Designing a minibinder against a bacterial gamma-glutamylcyclotransferase

The target sequence is: MPAYYFAYGSNMNLELMKERCGSIWKVVGIGYVEGYELVFDGYSSFWSGAVANIVKNPKERVWGVVYEFSSEDEIRRCLDSYEGAPMVYDLQDLEVFIPEKGVKIPAKAYVRKELKERGKPSKKYLETLIKGAEENGLPKEWMAHLKKYFD

The starting binder is: NKEKEERRKLYLQHVKYRLEEFYPELSEEKVQIIIEKMKERIEEIVKEDTWEERKQVALRLMEEAKKEFPEKIAKVIQKLLQNLINMDQPT

This is the structural model for those sequences.
């Protein structure tokens, strides 16, 4: 059975996804998860700053890219190591609404296992996220939201 | 130092996870041998301060595994080493 992966961080960037997972995925579209807010927390020495996570917040939503894989095992095979799963991040079930298709689908997203202190993402990291958001056509309002972290 | 000790622990935890999840056909004896050989390799990798240096050590160790182990075991060790390179690039 196919599995759907919701990316809200650097894996929205199609070039990076190709580097990490080759050609075993395809883009389903853009969507959002209700009841979550995007935060930047922890610290990545590779990215030189805090990195994306989502936390529950009933008043917010997080936009991202939905990918289709042939199975959850295929998601884990290529992405678990990049996410430090299951110790640092791990896959969680969530429901993604895809406006263009008018449907909610069950999907999986990497969410940090333990809450970490909020911090500032690096310019390099933000540019990676923004490029992924732009190339996939995420809303202008979401683009503006991401760009606020440059300050 | 604490950062290297934390990386060592995360690397070993991930190695054990991958063996359990993606290599269930391996005997407990073979799994333990691979874990011990990976501990040695993790020690070499975590000594380096930068991602690029750690990557170069891991790549060298991949080539050495081809010569040191039977093909089946060597391929497992090579894949585990690639997974460790990936872990320095979190989301």
């Amino acid at each position: 059975m196919p599995a759907y992966y919701f990316a809200y961080g650097s894996n929205m960037n199609l070039e990076l996804m190709k580097e990490r997972c080759g050609s075993i995925w395809k883009v389903v579209g853009i969507g959002y998860v209700e009841g979550y807010e995007l935060v930047f927390d922890g610290y990545s020495s590779f990215w030189s700053g805090a990195v994306a996570n989502i936390v529950k917040n009933p008043k917010e939503r997080v936009w991202g890219v939905v990918y289709e894989f042939s199975s959850e095992d295929e998601i884990r095979r290529c992405l678990d190591s990049y996410e430090g799963a299951p110790m640092v991040y791990d896959l969680q079930d969530l429901e993604v609404f895809i406006p263009e298709k008018g449907v909610k689908i069950p999907a999986k997203a990497y969410v940090r296992k333990e809450l970490k202190e909020r911090g500032k993402p690096s310019k390099k990291y933000l540019e990676t996220l923004i490029k992924g958001a732009e190339e996939n056509g995420l809303p202008k309002e979401w683009m503006a939201h991401l760009k606020k972290y440059f300050d | 130092n604490k950062e290297k000790e934390e990386r060592r622990k995360l690397y070993l935890q991930h190695v054990k996870y991958r063996l359990e999840e993606f290599y269930p056909e391996l005997s407990e004896e073979k799994v333990q041998i691979i874990i011990e050989k990976m501990k040695e390799r993790i020690e070499e990798i975590v000594k380096e301060d930068t991602w690029e240096e750690r990557k170069q050590v891991a790549l060298r160790l991949m080539e050495e595994a081809k010569k040191e182990f039977p093909e089946k075991i060597a391929k497992v060790i090579q894949k585990l080493l690639q997974n460790l390179i990936n872990m320095d690039q979190p989301t």

Every structure and outcome here is a computed prediction, and none has been tested experimentally.

Does binding survive p.Thr91Gln intact? Yes, and it is predicted to improve greatly. At the binder's tip, Thr91 hydrogen-bonds to target Glu83 and Tyr125. Glutamine bonds to Tyr8, Ser10 and the Tyr110 backbone as well, and nestles against Val51, Ala52 and Tyr89. Its longer side chain probably carries a polar amide to partners threonine cannot reach. This candidate becomes the working design.

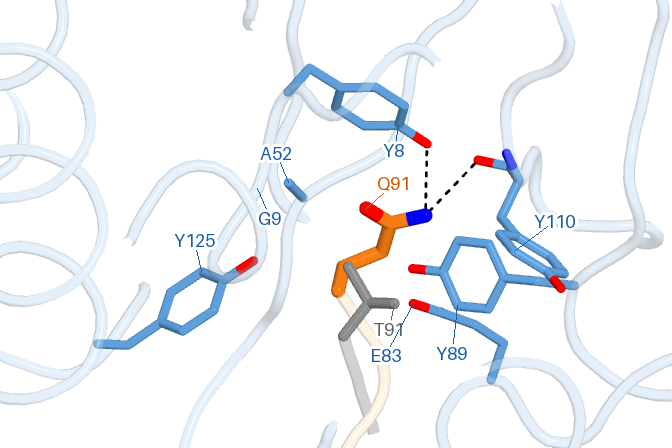
The p.Thr91Gln site, with the old side chain gray, the new one orange, and target residues including Tyr8, Glu83 and Tyr110 blue. The close-ups each come from a single predicted structure, whose polar contacts are dashed; the text counts only contacts that most of the models share.

Does p.Phe22Met/p.Gln89Gly leave binding intact? No, it severely impairs predicted binding. In the binder's first helix, Phe22 rests on target Arg76 and Arg77, whereas methionine only grazes Arg77. In the tail, Gly89 gives up glutamine's contacts with target Arg20, Phe46 and Tyr82 for a backbone bond to Ser44. Either loss could matter, and neither edit is kept.

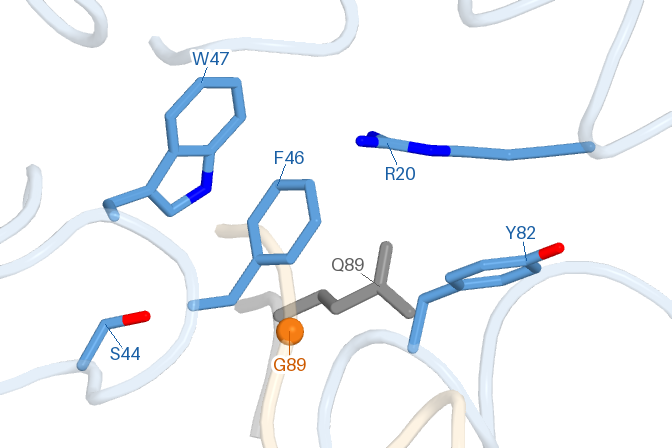
The p.Gln89Gly edit near target Arg20, Phe46 and Tyr82.

Is p.Phe22Met alone likely to be harmful to binding? Yes, likely harmful, though less so than the pair. Methionine finds no lasting contact, suggesting that a flat ring suits the target's arginines better than a flexible chain does. The milder loss implies that Gly89 adds a cost of its own. Phe22 stays.

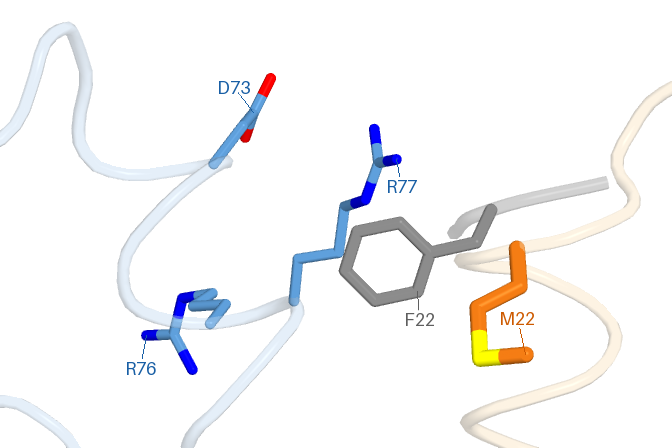
The p.Phe22Met edit beside target Asp73, Arg76 and Arg77.

Does binding survive p.Asn86Asp/p.Pro90Val/p.Gln91Asn intact? No, it weakens sharply in the prediction. Asp86, in the binder's fourth helix, loses asparagine's hydrogen bonds to target Ser81 and Tyr82. Val90 gains contacts, but the shorter Asn91 no longer reaches target Val51 or Tyr110. The blame cannot be divided, and all three edits are dropped.

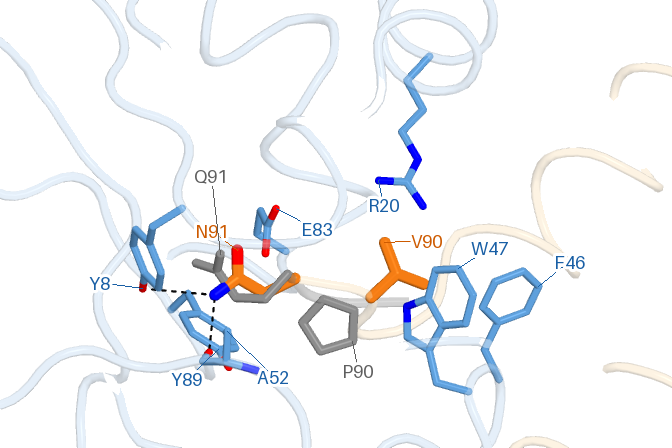
The p.Gln91Asn and p.Pro90Val edits among target Tyr8, Trp47 and Tyr89.

Does p.Arg18Lys leave binding intact? No, modelled binding suffers badly. Arg18, in the first helix, hydrogen-bonds to the backbone of target Arg77. With lysine the binder shifts, and the residue bonds to target Glu19, Arg20 and Tyr82 instead. Positive charge alone seems insufficient, so arginine's reach and broad hydrogen-bonding head may matter. Arg18 stays.

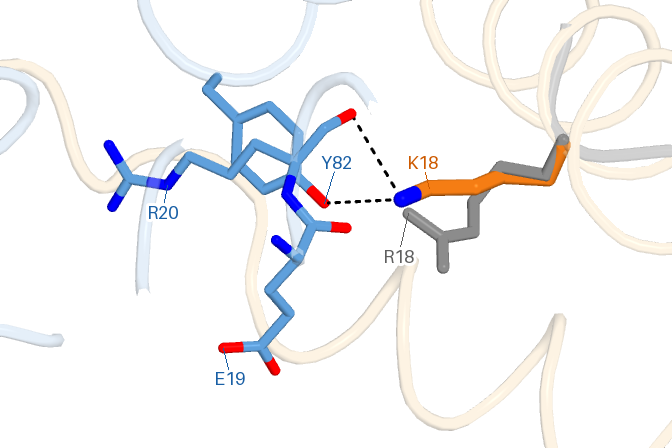
The p.Arg18Lys edit near target Glu19, Arg20 and Tyr82, with the old binder laid onto the new pose.

Is p.Asp88Gln likely to be harmful to binding? Yes, likely very harmful. Asp88, ending the fourth helix, bonds through its backbone to target Ser44. Glutamine only brushes Ser44 and Phe46, and the binder sits differently. These contacts do not explain why the side chain matters so much. The edit is discarded.

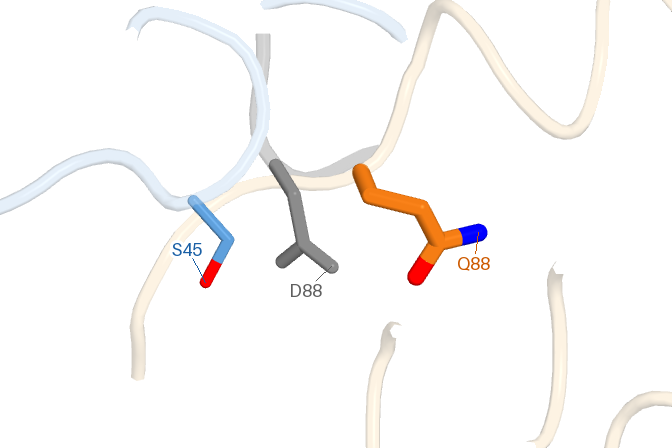
The p.Asp88Gln edit beside target Ser45.

Does binding survive p.Tyr17Phe/p.Pro90Val intact? No, a steep decline is predicted. Without tyrosine's hydroxyl, binder residue 17 still touches target Pro86 but loses its hydrogen bond to Asp80. Val90 preserves the backbone bond to target Trp47, yet lacks the ring that may stiffen the tail. Either could be responsible, and both are set aside.

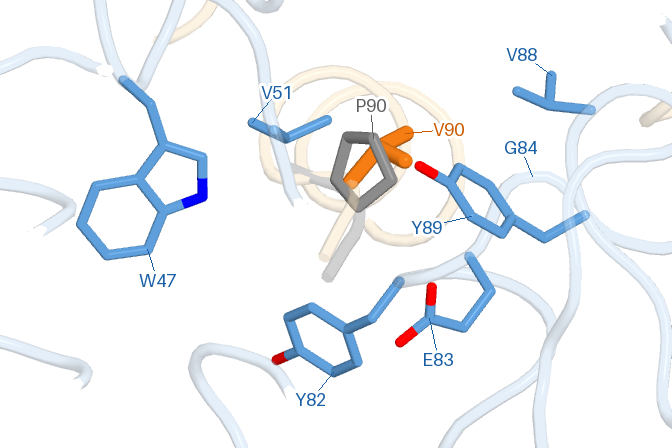
The p.Pro90Val edit near target Trp47, Glu83 and Tyr89.

Does p.Arg18Glu/p.Phe22Ala/p.Gln91Leu leave binding intact? No, it greatly impairs computed binding. Glu18 and Ala22 both lose hold of the target helix bearing Arg77. Leu91 still lies against target Tyr8 and Tyr89, but its side chain cannot form hydrogen bonds. Both ends of the interface suffer together, and the working design stands.

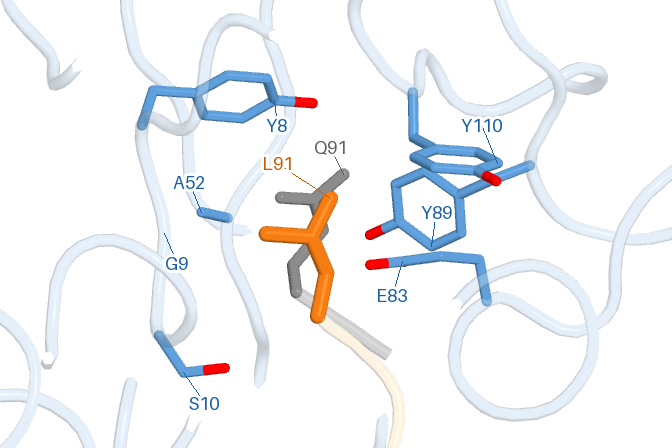
The p.Gln91Leu edit among target Tyr8, Glu83 and Tyr89.

Is p.Asn86Trp likely to be harmful to binding? Yes, likely very harmful. Tryptophan keeps asparagine's contact with target Ser81 and Tyr82 but hydrogen-bonds only to the latter. Other binder residues gain bonds to Ser81, while binder Gln91 loses its backbone bonds to target Ser10. The bulky ring may unseat the tail, and Asn86 stays.

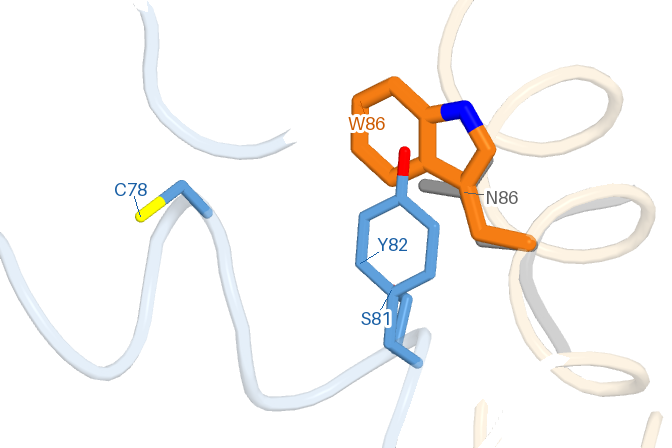
The p.Asn86Trp edit beside target Ser81 and Tyr82.

Does binding survive p.Asn83Leu/p.Gln91Ile intact? No, it is predicted to weaken drastically. Binder Asn83 lies against target Ser81, and Gln91 anchors the tail. With hydrophobic residues at both polar sites, the binder cannot be placed reliably, so the new contacts are unknown. Neither edit is retained.

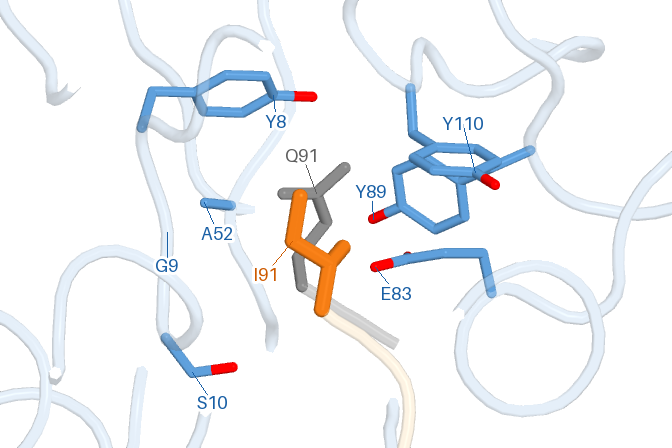
The p.Gln91Ile edit near target Tyr8, Ser10 and Glu83.

Does p.Arg54Tyr/p.Met87Ile/p.Pro90Gly leave binding intact? No, predicted binding falls a long way. In the working design, third-helix Arg54 bonds to target Ser45, binder Met87 skims target Ser81 and Gly84, and Pro90 meets target Trp47 and Tyr89. Glycine may loosen the tail, but the candidate's placement is too uncertain to tell, and it is dropped.

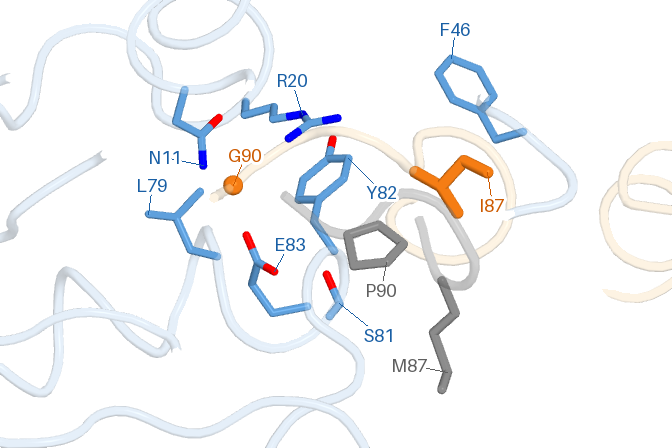
The p.Pro90Gly and p.Met87Ile edits near target Phe46, Ser81 and Tyr82, with the candidate laid onto the earlier design's pose.

Is p.Tyr17Arg/p.Arg54Ser/p.Gln91Phe likely to be harmful to binding? Yes, likely severely so. It replaces side chains that hydrogen-bond to target Asp80, Ser45 and Tyr8, respectively. No dependable arrangement emerges to show which loss matters most, and the working design is unchanged.

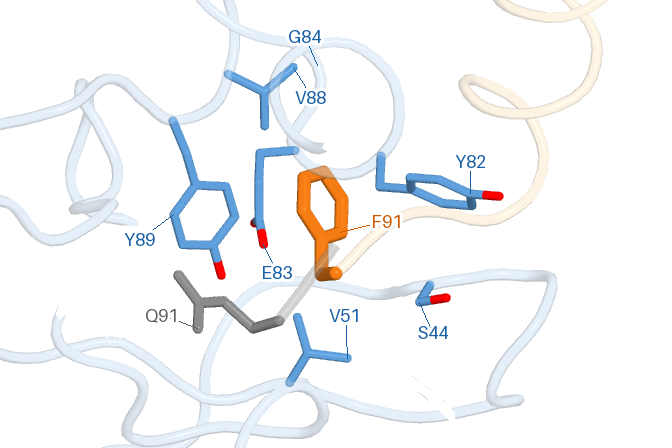
The p.Gln91Phe edit near target Val51, Glu83 and Tyr89.

Does binding survive p.Gln13Phe/p.Asn83His intact? No, it is expected to weaken greatly. Binder Gln13 touches target Met87, and binder Asn83 touches target Ser81. Rings may crowd these sites, but with no trustworthy model of the complex the cause stays open. Both edits are dropped.

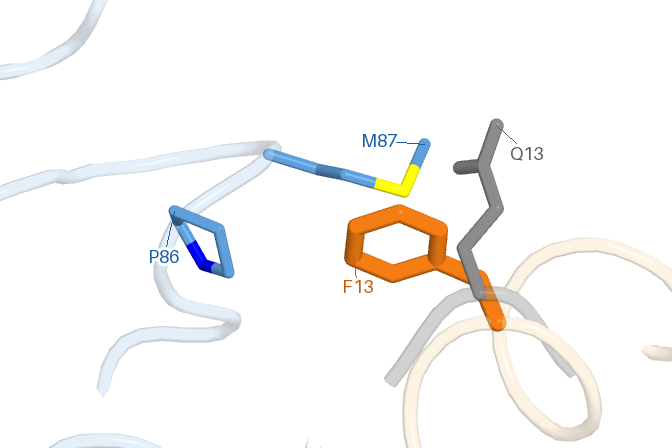
The p.Gln13Phe edit beside target Pro86 and Met87.

Does p.Phe22Asn/p.Met87Leu leave binding intact? No, it impairs predicted binding. Binder Leu87 settles closer to target Ser81 and Gly84, but Asn22 leaves target Arg76 and Arg77 uncovered. This fits the earlier cost of removing the ring, though leucine's share is unknown. Neither is kept.

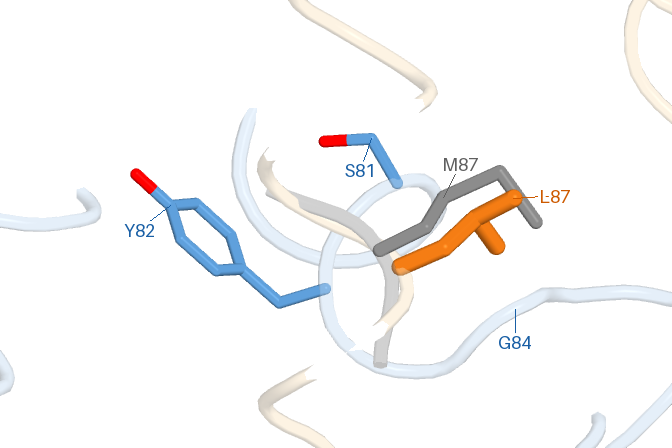
The p.Met87Leu edit near target Ser81, Tyr82 and Gly84.

Is p.His14Phe/p.Trp51His likely to be harmful to binding? No, likely beneficial. Phe14, in the first helix, gives up histidine's bond to the target Ala85 backbone but still covers target Asp80, Ser81 and Met87, where a nonpolar ring may fit better. His51, in the third helix, keeps tryptophan's contact with target Phe46 and adds Ser45. The credit cannot be separated, and both join the working design.

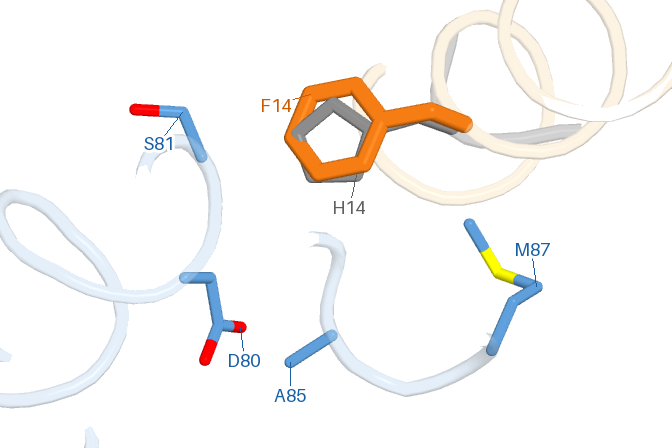
The p.His14Phe edit against target Asp80, Ser81, Ala85 and Met87.

Does binding survive p.Gln13Glu/p.Glu21Arg/p.Leu81Val intact? Yes, and the model has it improving. Binder Glu21 sits near the like-charged target Asp73, and arginine turns that pairing into a salt bridge, though it also approaches the positive Arg76. Binder Glu13 still touches target Met87, and binder residue 81 remains off the interface. The charge reversal is a plausible cause but is not tested alone. All three edits are carried forward.

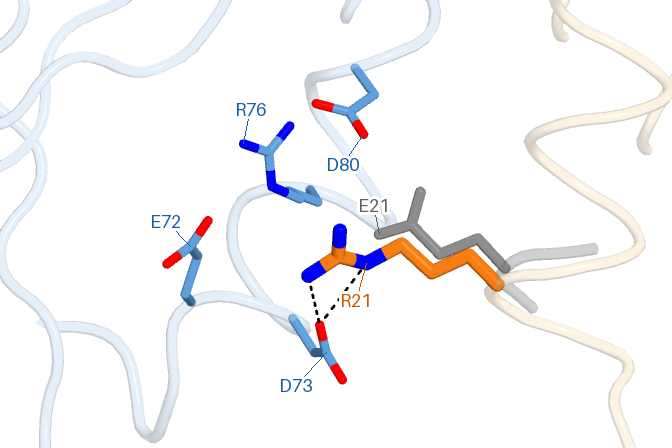
The p.Glu21Arg edit near target Asp73 and Arg76.

Does p.Phe14Glu leave binding intact? No, it impairs modelled binding. Glutamate restores a hydrogen bond to the target Ala85 backbone and still touches target Met87, but loses Asp80 and Ser81. Coverage by a ring seems to count for more than that bond, and a negative charge may be unwelcome near Asp80. Phe14 stays.

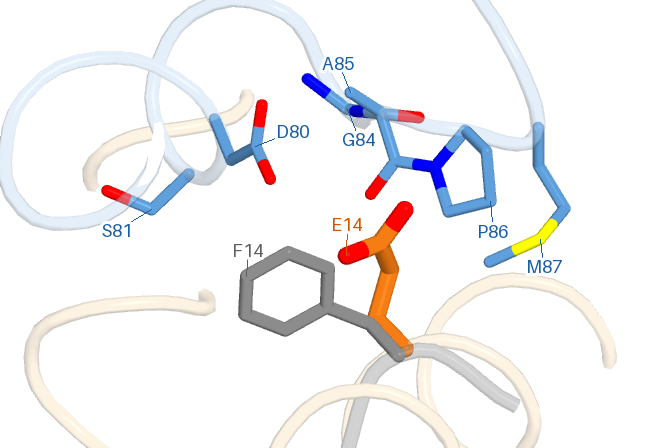
The p.Phe14Glu edit near target Asp80, Ala85 and Met87.

The best design overall carries p.Gln13Glu/p.His14Phe/p.Glu21Arg/p.Trp51His/p.Leu81Val/p.Thr91Gln. It is predicted to bind far better than the starting binder, with a confidently modelled interface.

Its sequence is: NKEKEERRKLYLEFVKYRLERFYPELSEEKVQIIIEKMKERIEEIVKEDTHEERKQVALRLMEEAKKEFPEKIAKVIQKLVQNLINMDQPQ

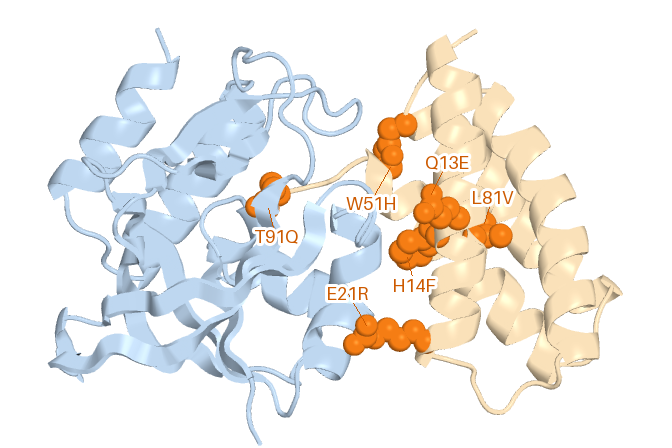
The final complex, with the target pale blue, the binder pale orange, and side chains that differ from the start as orange spheres.

The predictions favor a binder that grips this target with both its tail and its first helix. The clearest preference is for glutamine at binder position 91, long and polar enough to bond with target Tyr8 and Tyr110. Leading up to it, they favor a compact Asn86 against target Ser81 and Tyr82, and Asp88 beside target Ser44 and Ser45. Gln89, Pro90 and His51 also suit this region, though they are only ever changed alongside other residues.

Along the first helix, the predictions favor aromatic rings at position 14, over target Asp80 and Met87, and at position 22, against target Arg76 and Arg77, with Arg18 reaching the target backbone. Less directly, they support Tyr17 bonding to target Asp80 and Arg21 pairing with target Asp73. They argue against acid at binder position 14, lysine at 18, losing the ring at 22, bulk at 86 and glutamine at 88. Shorter or hydrophobic residues at 91 also look best avoided, although the hydrophobic ones appear only in combined edits.